Scientist: This site on the 50S ribosomal protein L30e mixes hydrophobic side chains with acids and bases. How can a nanobody cover the greasy parts and still satisfy the charges around them?

The target is: MTVVEEIQSSIKSNKTIIGYNESITFIKTGKPKLVVVANNLPVSSRKEIEHNAKVGKIKLEVFDGTSRELGVICGKPYPVSAIVIKG

The starting nanobody is: QLQLQESGPGLVKPSETLSLTCTVSGGSVSEILVRWGWIRQPPGKGLEWIGHITSYGRTYYNPSLENRVTISVDTSKNQFSLKLSSVTAADTAVYYCARYDLFTGEIDHRGQGTLVTVSS

This is the structural model for those sequences.
């Protein structure tokens, strides 16, 4: 299953956290199955997500597209820099 | 210090499966901020990306090879591997294992390479 297929499946089953800040919060407080970030994530945000993912031993993936393209995948009219797929 | 070392047969017969292992030392194949992968260089040609794998098993393959390629990780042995099925003379190349930065997609460490010849 591709990363895109997994994202779309999680949206259909209502198991997706959408948004950078929302994703960071869930990483710190929940048990994410997978964290996916856009390939144009700013360096400061990249470092923050890397730190939280390492501390939480969380599966991390980089989507092969920009935040605009990830937004389209998520069905949002705005750019999406990060999402969490809940377990 | 992180080191990658390729191992496997240097000679493979046509139609058989090429099988290589990369042993990782000075680091862990379980690292989440990287991908582990394979590239090759046929004689007189440029480098060709074969594929890579995350520590949790998600694979990415060159579309031109994807129907013949399997990459896997063995965390208990701190190794990852390449299997390329149905080989022909065109698969003769120097094969390298490599570590990729997750975000940039660039190789940050590479093995010394091992020549695999496909010949009768």
């Amino acid at each position: 299953m591709t990363v895109v297929e997994e994202i779309q499946s999680s949206i259909k089953s209502n198991k997706t956290i959408i948004g950078y800040n929302e994703s960071i919060t869930f990483i710190k407080t929940g048990k994410p199955k997978l964290v996916v970030v856009a390939n144009n994530l700013p360096v400061s945000s990249r470092k923050e997500i890397e730190h939280n993912a390492k501390v939480g031993k969380i599966k991390l993936e980089v989507f092969d597209g920009t935040s605009r393209e990830l937004g389209v995948i998520c069905g949002k009219p705005y750019p999406v820099s990060a999402i969490v797929i809940k377990g | 210090q992180l080191q990658l070392q390729e191992s496997g047969p240097g000679l493979v017969k046509p139609s058989e499966t090429l099988s290589l292992t990369c042993t990782v030392s000075g680091g862990s194949v379980s690292e989440i901020l990287v991908r582990w992968g394979w590239i090759r260089q046929p004689p007189g040609k440029g480098l060709e990306w074969i594929g890579h794998i995350t520590s949790y098993g998600r694979t990415y393959y060159n579309p031109s090879l994807e129907n013949r390629v399997t990459i896997s990780v063995d965390t208990s042995k701190n190794q990852f591997s390449l299997k390329l099925s149905s080989v022909t003379a065109a698969d003769t190349a120097v094969y390298y294992c490599a570590r990729y930065d997750l975000f940039t997609g660039e190789i940050d460490h590479r093995g010394q390479g091992t020549l695999v010849t496909v010949s009768s």

Colleague: We can take it swap by swap, comparing each with the baseline, the best design so far. All structures and changes in binding here are predicted, not measured. Numbering runs sequentially along each chain and follows no antibody scheme.

Scientist: Does Ile32 to Leu, in the binder's CDR1, improve binding, or is it a liability?

Colleague: Neither; it's predicted to be neutral. Ile32 rests against Ala53 and Lys54 on a target helix, while Leu meets target Lys57 instead. Binder Glu31 loses its salt bridge to target Lys54, and binder Tyr56 gains packing against target Glu61. The changes may offset each other, and Ile32 stays.

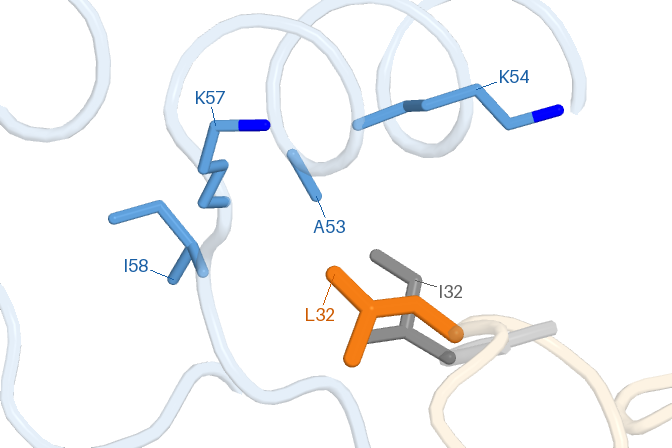
Ile32 to Leu, with the old side chain gray, the new one orange, and target Ala53, Lys54, Lys57 and Ile58 blue. Here and below, any dashes link polar atoms that lie close in one sampled model; the description keeps to bonds found in a majority of the models.

Scientist: What's your verdict on Glu31 to Ser, next door: a help, a hindrance or neither?

Colleague: A major hindrance, by prediction. Ser cannot form Glu31's salt bridge with target Lys54, and the variant has no reliable modelled position on the target. Yet the previous trial loses that bridge harmlessly, so the bridge alone doesn't explain the drop.

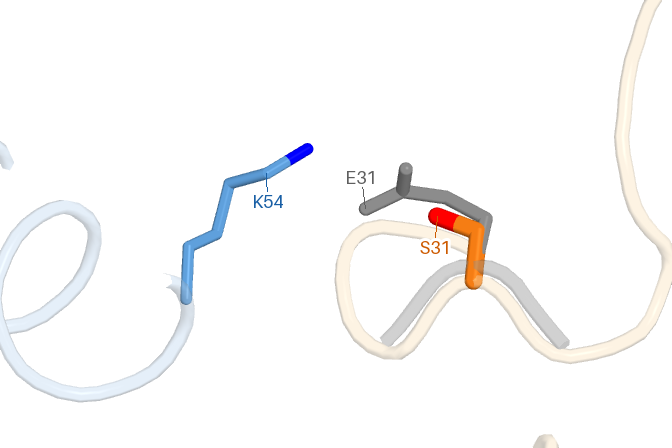
Glu31 to Ser, laid onto the earlier design's pose beside target Lys54.

Scientist: Is Phe103 to Ile, in CDR3, expected to keep, gain or lose binding?

Colleague: Likely to lose a great deal. The Phe ring lies against target Val37, Arg46, Glu50, Leu60 and Val62. With Ile, no convincing complex emerges. A smaller, branched side chain probably cannot cover that patch as a flat ring does.

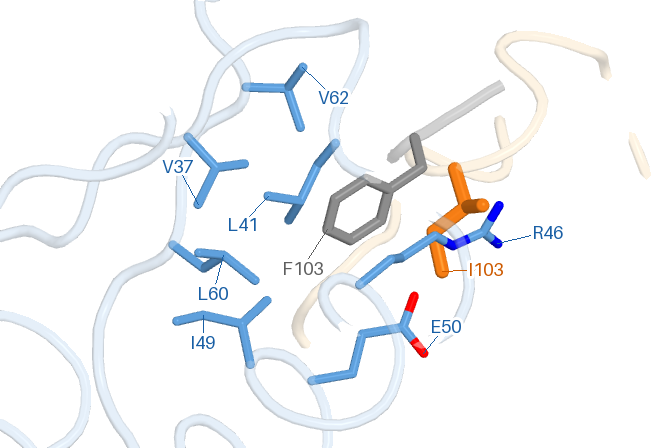
Phe103 to Ile, overlaid on the earlier pose among target residues including Val37, Arg46, Glu50, Leu60 and Val62.

Scientist: Is Leu102 to Ala, also in CDR3, an improvement or a liability?

Colleague: A large predicted improvement, and it becomes the baseline. Leu touches Leu60 and Val62 on a target strand; Ala touches only Val62, while binder Leu33 takes up target Leu60. Binder Arg35 trades its salt bridge with target Glu61 for one with target Asp64, plus a hydrogen bond to the Val62 backbone. Binder Glu31 and Ile32 lose their respective contacts with target Lys54 and Ala53. Removing bulk seems to let the loops settle into a better fit.

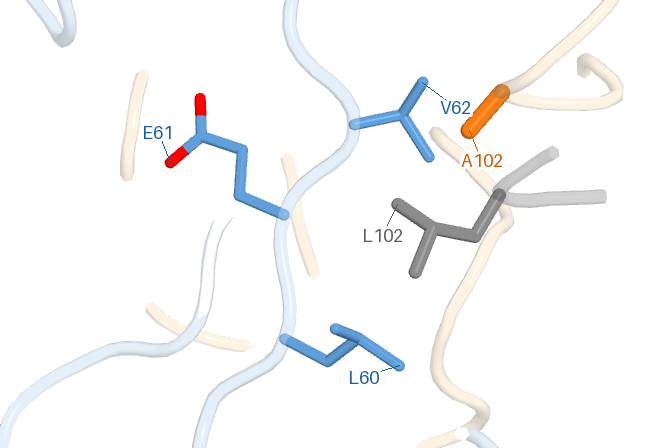
Leu102 to Ala beside target Leu60, Glu61 and Val62.

Scientist: On that baseline, does Phe103 to Gln help or hinder?

Colleague: It's predicted to hinder severely. Phe103 now sits against target Val37, Asn39, Leu41, Arg46 and Val62, and the Gln variant can't be placed with confidence. A flexible, polar amide is presumably a poor partner for those valines and the leucine.

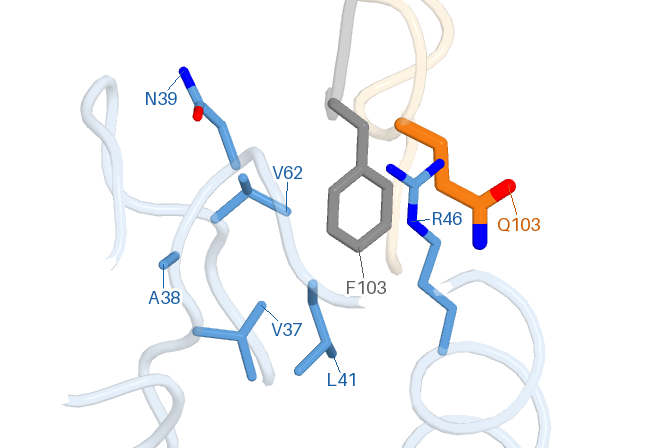
Phe103 to Gln, overlaid on the earlier pose near target Val37, Asn39, Leu41, Arg46 and Val62.

Scientist: With Ala102 in place, should Ile32 to Leu keep, gain or lose binding?

Colleague: Likely to keep it. Ile32 now contacts target Glu50 and Lys54, and Leu adds target Ala53 and Leu60. The wider contact brings no clear benefit, suggesting either aliphatic side chain serves. The baseline keeps Ile.

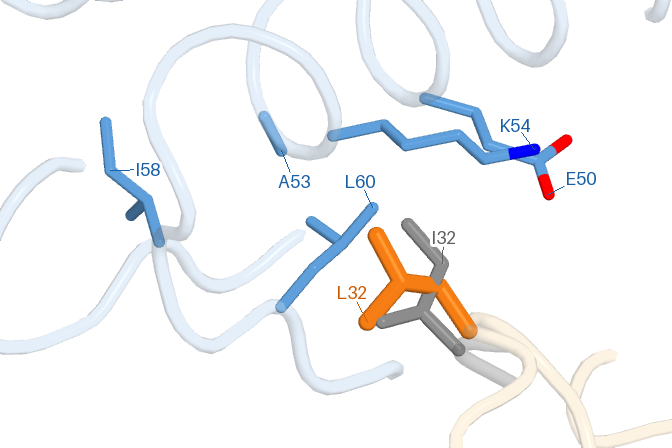
Ile32 to Leu with target Glu50, Ala53, Lys54 and Leu60.

Scientist: Does Phe103 to Trp improve binding, or is it a liability?

Colleague: Neither, in the prediction. Trp meets the same target residues as Phe: Val37, Asn39, Leu41, Arg46 and Val62. The patch apparently accommodates a larger aromatic without rewarding it, so Phe stays.

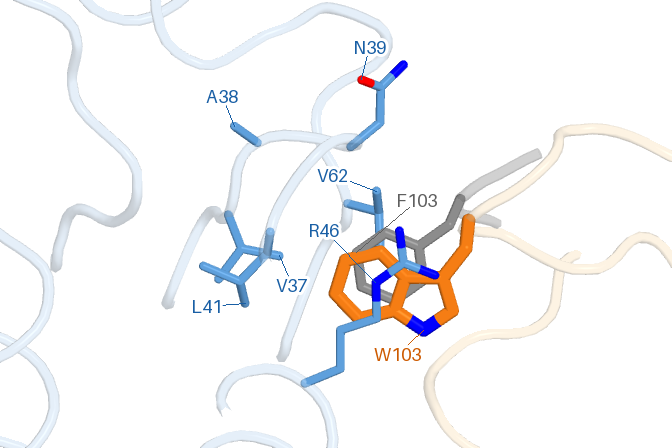
Phe103 to Trp with target Val37, Asn39, Leu41, Arg46 and Val62.

Scientist: Your verdict on Tyr56 to Glu, in CDR2?

Colleague: A serious predicted hindrance. Tyr56 lies along target Lys59 and Glu61 and hydrogen-bonds to the latter. The Glu variant finds no dependable binding arrangement. Although it could in principle pair with the lysine, repulsion from target Glu61 plausibly dominates.

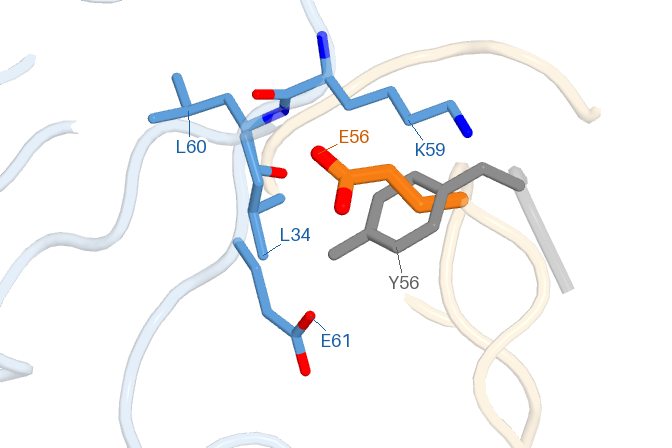
Tyr56 to Glu, laid onto the earlier pose beside target Leu34, Lys59, Leu60 and Glu61.

Scientist: Would Arg58 to Tyr, in the same loop, keep, gain or lose binding?

Colleague: Likely to lose binding. Arg58 forms salt bridges with target Glu6 and Glu61, hydrogen-bonds to the target's Met1 backbone and leans on its Val3. Tyr spreads over target Met1, Thr2, Val3, Glu6, Leu34 and Glu61, with a hydrogen bond to Glu6. Nearby, binder Tyr56 shifts its hydrogen bond from target Glu61 to the target's Leu60 backbone. The extra packing apparently cannot replace a positive charge between two acids.

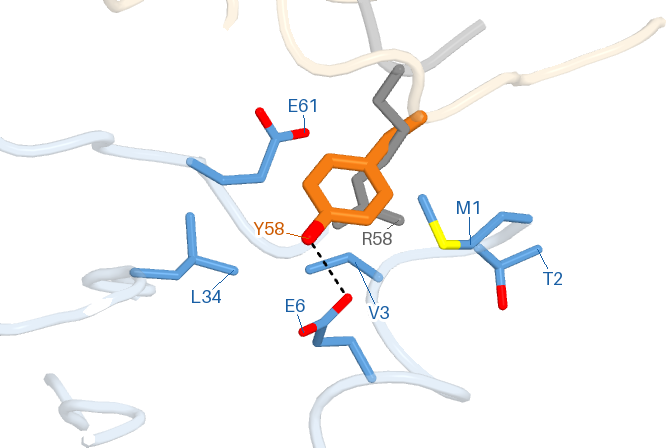
Arg58 to Tyr with target Met1, Thr2, Val3, Glu6, Leu34 and Glu61.

Scientist: And Arg58 to Lys: improvement or liability?

Colleague: A heavy predicted liability, leaving no trustworthy model of the complex. So charge alone seems insufficient. Arginine's broad guanidinium group can engage target Glu6, Glu61 and the Met1 backbone together, which lysine's single amine probably cannot.

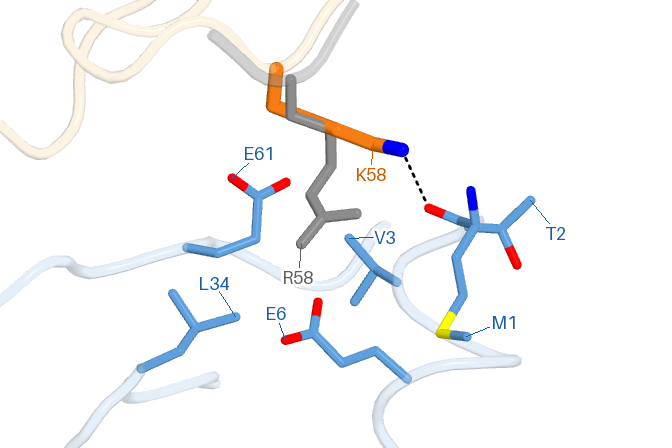
Arg58 to Lys near target Met1, Val3, Glu6 and Glu61.

Scientist: Is Tyr56 to Thr a help, a hindrance or neither?

Colleague: Neither, really, as modelled. Thr keeps a hydrogen bond to target Glu61 but gives up the ring's packing against that residue and target Lys59. Binder Tyr60 also loses its hydrogen bond to Glu61. The ring at position 56 looks dispensable, but with nothing gained, Tyr remains.

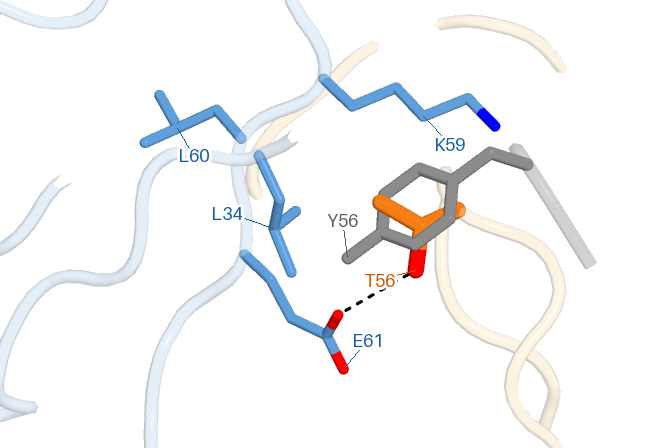
Tyr56 to Thr with target Leu34, Lys59, Leu60 and Glu61.

Scientist: What is expected of Phe103 to Leu: binding kept, gained or lost?

Colleague: Likely some lost. Leu still reaches target Asn39, Arg46 and Val62, but no longer Val37 or Leu41. Salt bridges appear from binder Arg35 to target Glu61 and from binder Asp101 to target Arg46, yet they don't seem to repay the missing hydrophobic cover.

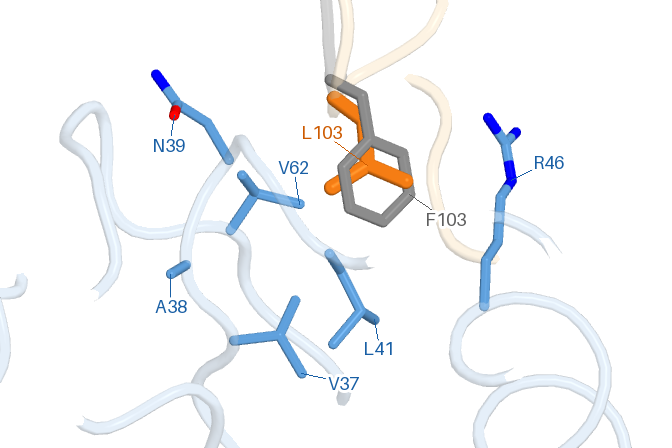
Phe103 to Leu with target Val37, Asn39, Leu41, Arg46 and Val62.

Scientist: Does Val34 to Tyr, in CDR1, improve binding, or is it a liability?

Colleague: It's a predicted liability. Neither residue makes steady contact with the target, so direct contacts don't explain it. Its neighbours do change: binder Leu33 loses target Leu60, and binder Arg35 switches from target Asp64 back to Glu61. That reverses part of the rearrangement seen with Ala102, perhaps because the bulky ring disturbs the loop.

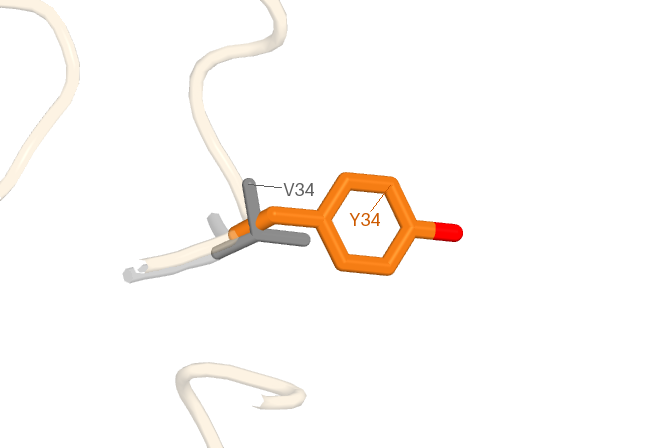
Val34 to Tyr, with no target residue close enough to be drawn.

Scientist: How do you judge Tyr56 to Phe: help, hindrance or neither?

Colleague: Neither, by prediction. Without the hydroxyl, the hydrogen bond to target Glu61 goes, and the ring rests on target Lys59 and Leu60. Taken with Thr and Glu, this suggests the position can spare either ring or hydroxyl but does not tolerate an acid. Tyr stays.

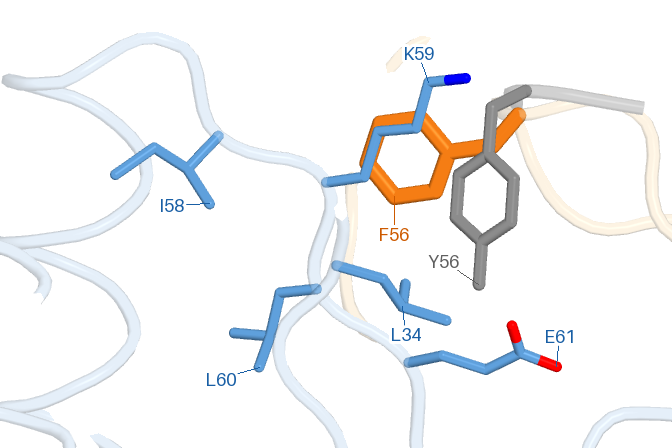
Tyr56 to Phe near target Leu34, Lys59, Leu60 and Glu61.

Scientist: Is Leu33 to Gly, in CDR1, expected to keep, gain or lose binding?

Colleague: Likely to lose it badly. Leu33 fits against target Glu50 and Leu60, whereas Gly only grazes target Arg46 and Glu50. Binder Tyr56 and Tyr60 both lose hydrogen bonds to target Glu61, and a new salt bridge from binder Asp101 to target Arg46 is no rescue. Gly probably leaves a gap and loosens the loop.

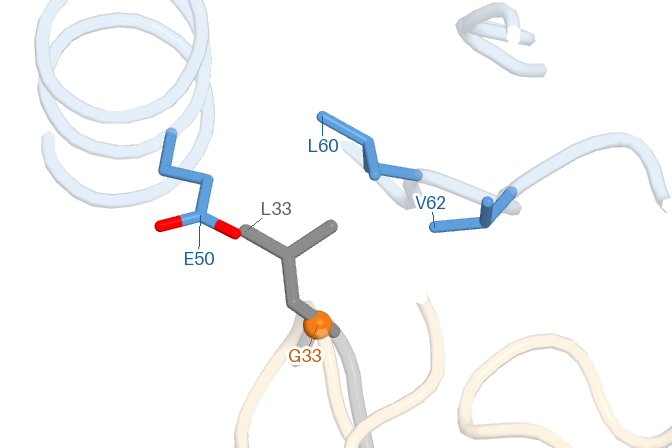
Leu33 to Gly with target Glu50, Leu60 and Val62.

Scientist: Is Phe103 to Tyr an improvement or a liability?

Colleague: A liability, as computed. The ring keeps target Val37, Asn39, Arg46 and Val62 but loses Leu41. Since Trp is tolerated, size alone is an unlikely cause. More plausibly, the hydroxyl at the ring's tip is costly to bury here.

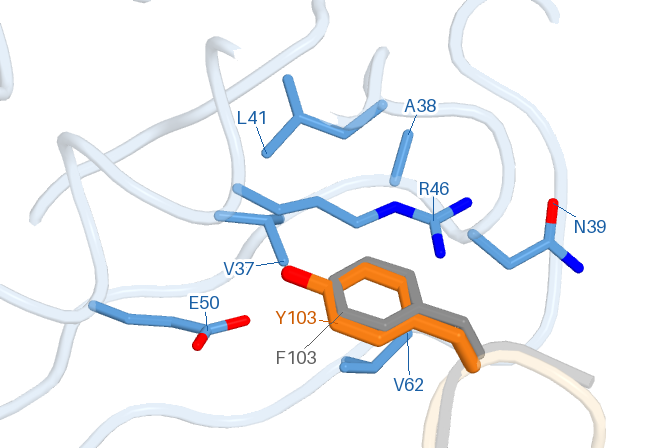
Phe103 to Tyr near target Val37, Asn39, Leu41, Arg46 and Val62.

Scientist: What's the verdict on Ser30 to Asp, in CDR1?

Colleague: A predicted help, and it joins the baseline. Ser30 has no steady partner, while Asp forms a salt bridge with target Lys59. Binder Glu31 regains its bridge to target Lys54. Binder Thr54 now packs against target Glu61 and hydrogen-bonds to it, as binder Tyr56 and Tyr60 lose their bonds there. Pairing two acids with two lysines is the likeliest source of the gain.

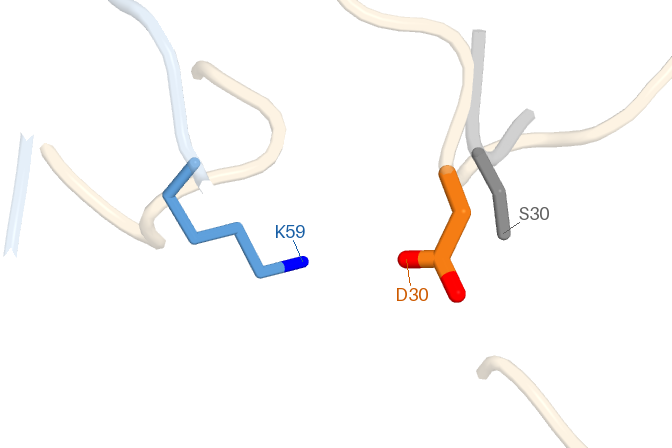
Ser30 to Asp beside target Lys59.

Scientist: Which design comes out best overall?

Colleague: The one carrying Leu102 to Ala and Ser30 to Asp. It is predicted to bind far better than the start, with a confidently modelled interface.

Its sequence is: QLQLQESGPGLVKPSETLSLTCTVSGGSVDEILVRWGWIRQPPGKGLEWIGHITSYGRTYYNPSLENRVTISVDTSKNQFSLKLSSVTAADTAVYYCARYDAFTGEIDHRGQGTLVTVSS

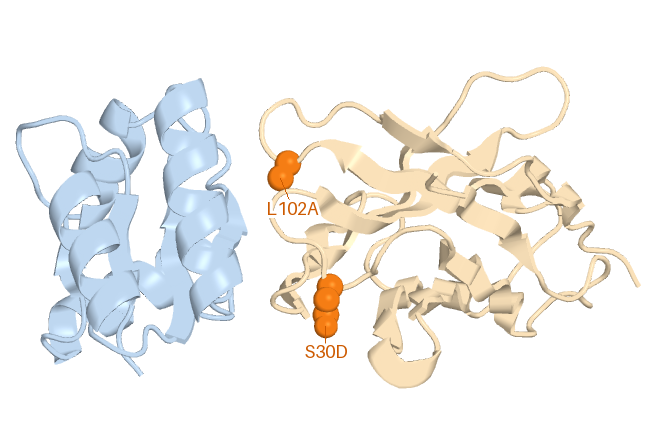
The whole final complex, with the target pale blue, the binder pale orange and the side chains that differ from the start as orange spheres.

Scientist: So what does this target want from a binder?

Colleague: The predictions favor a hydrophobic centre flanked by well-placed charges. In the centre, they favor Phe or Trp at binder position 103, over target Val37, Arg46 and Val62, along with binder Leu33 against target Leu60 and a small Ala at binder position 102.

Around it, they favor binder Arg58 between target Glu6 and Glu61, and acids at binder positions 30 and 31 facing target Lys59 and Lys54, even though Glu31 also sits near the like charge of target Glu50. The better designs pair binder Arg35 with target Asp64, although no swap tests that directly. Binder positions 32 and 56 are more forgiving, taking Ile or Leu at the first and Tyr, Phe or Thr at the second.

On the binder, the predictions argue against Ile, Leu, Gln or Tyr at 103, an acid at 56, Lys or Tyr at 58, Ser at 31, Gly at 33 and a bulky ring at 34. They reward the right shape and chemistry at each spot more than simply touching more of the target.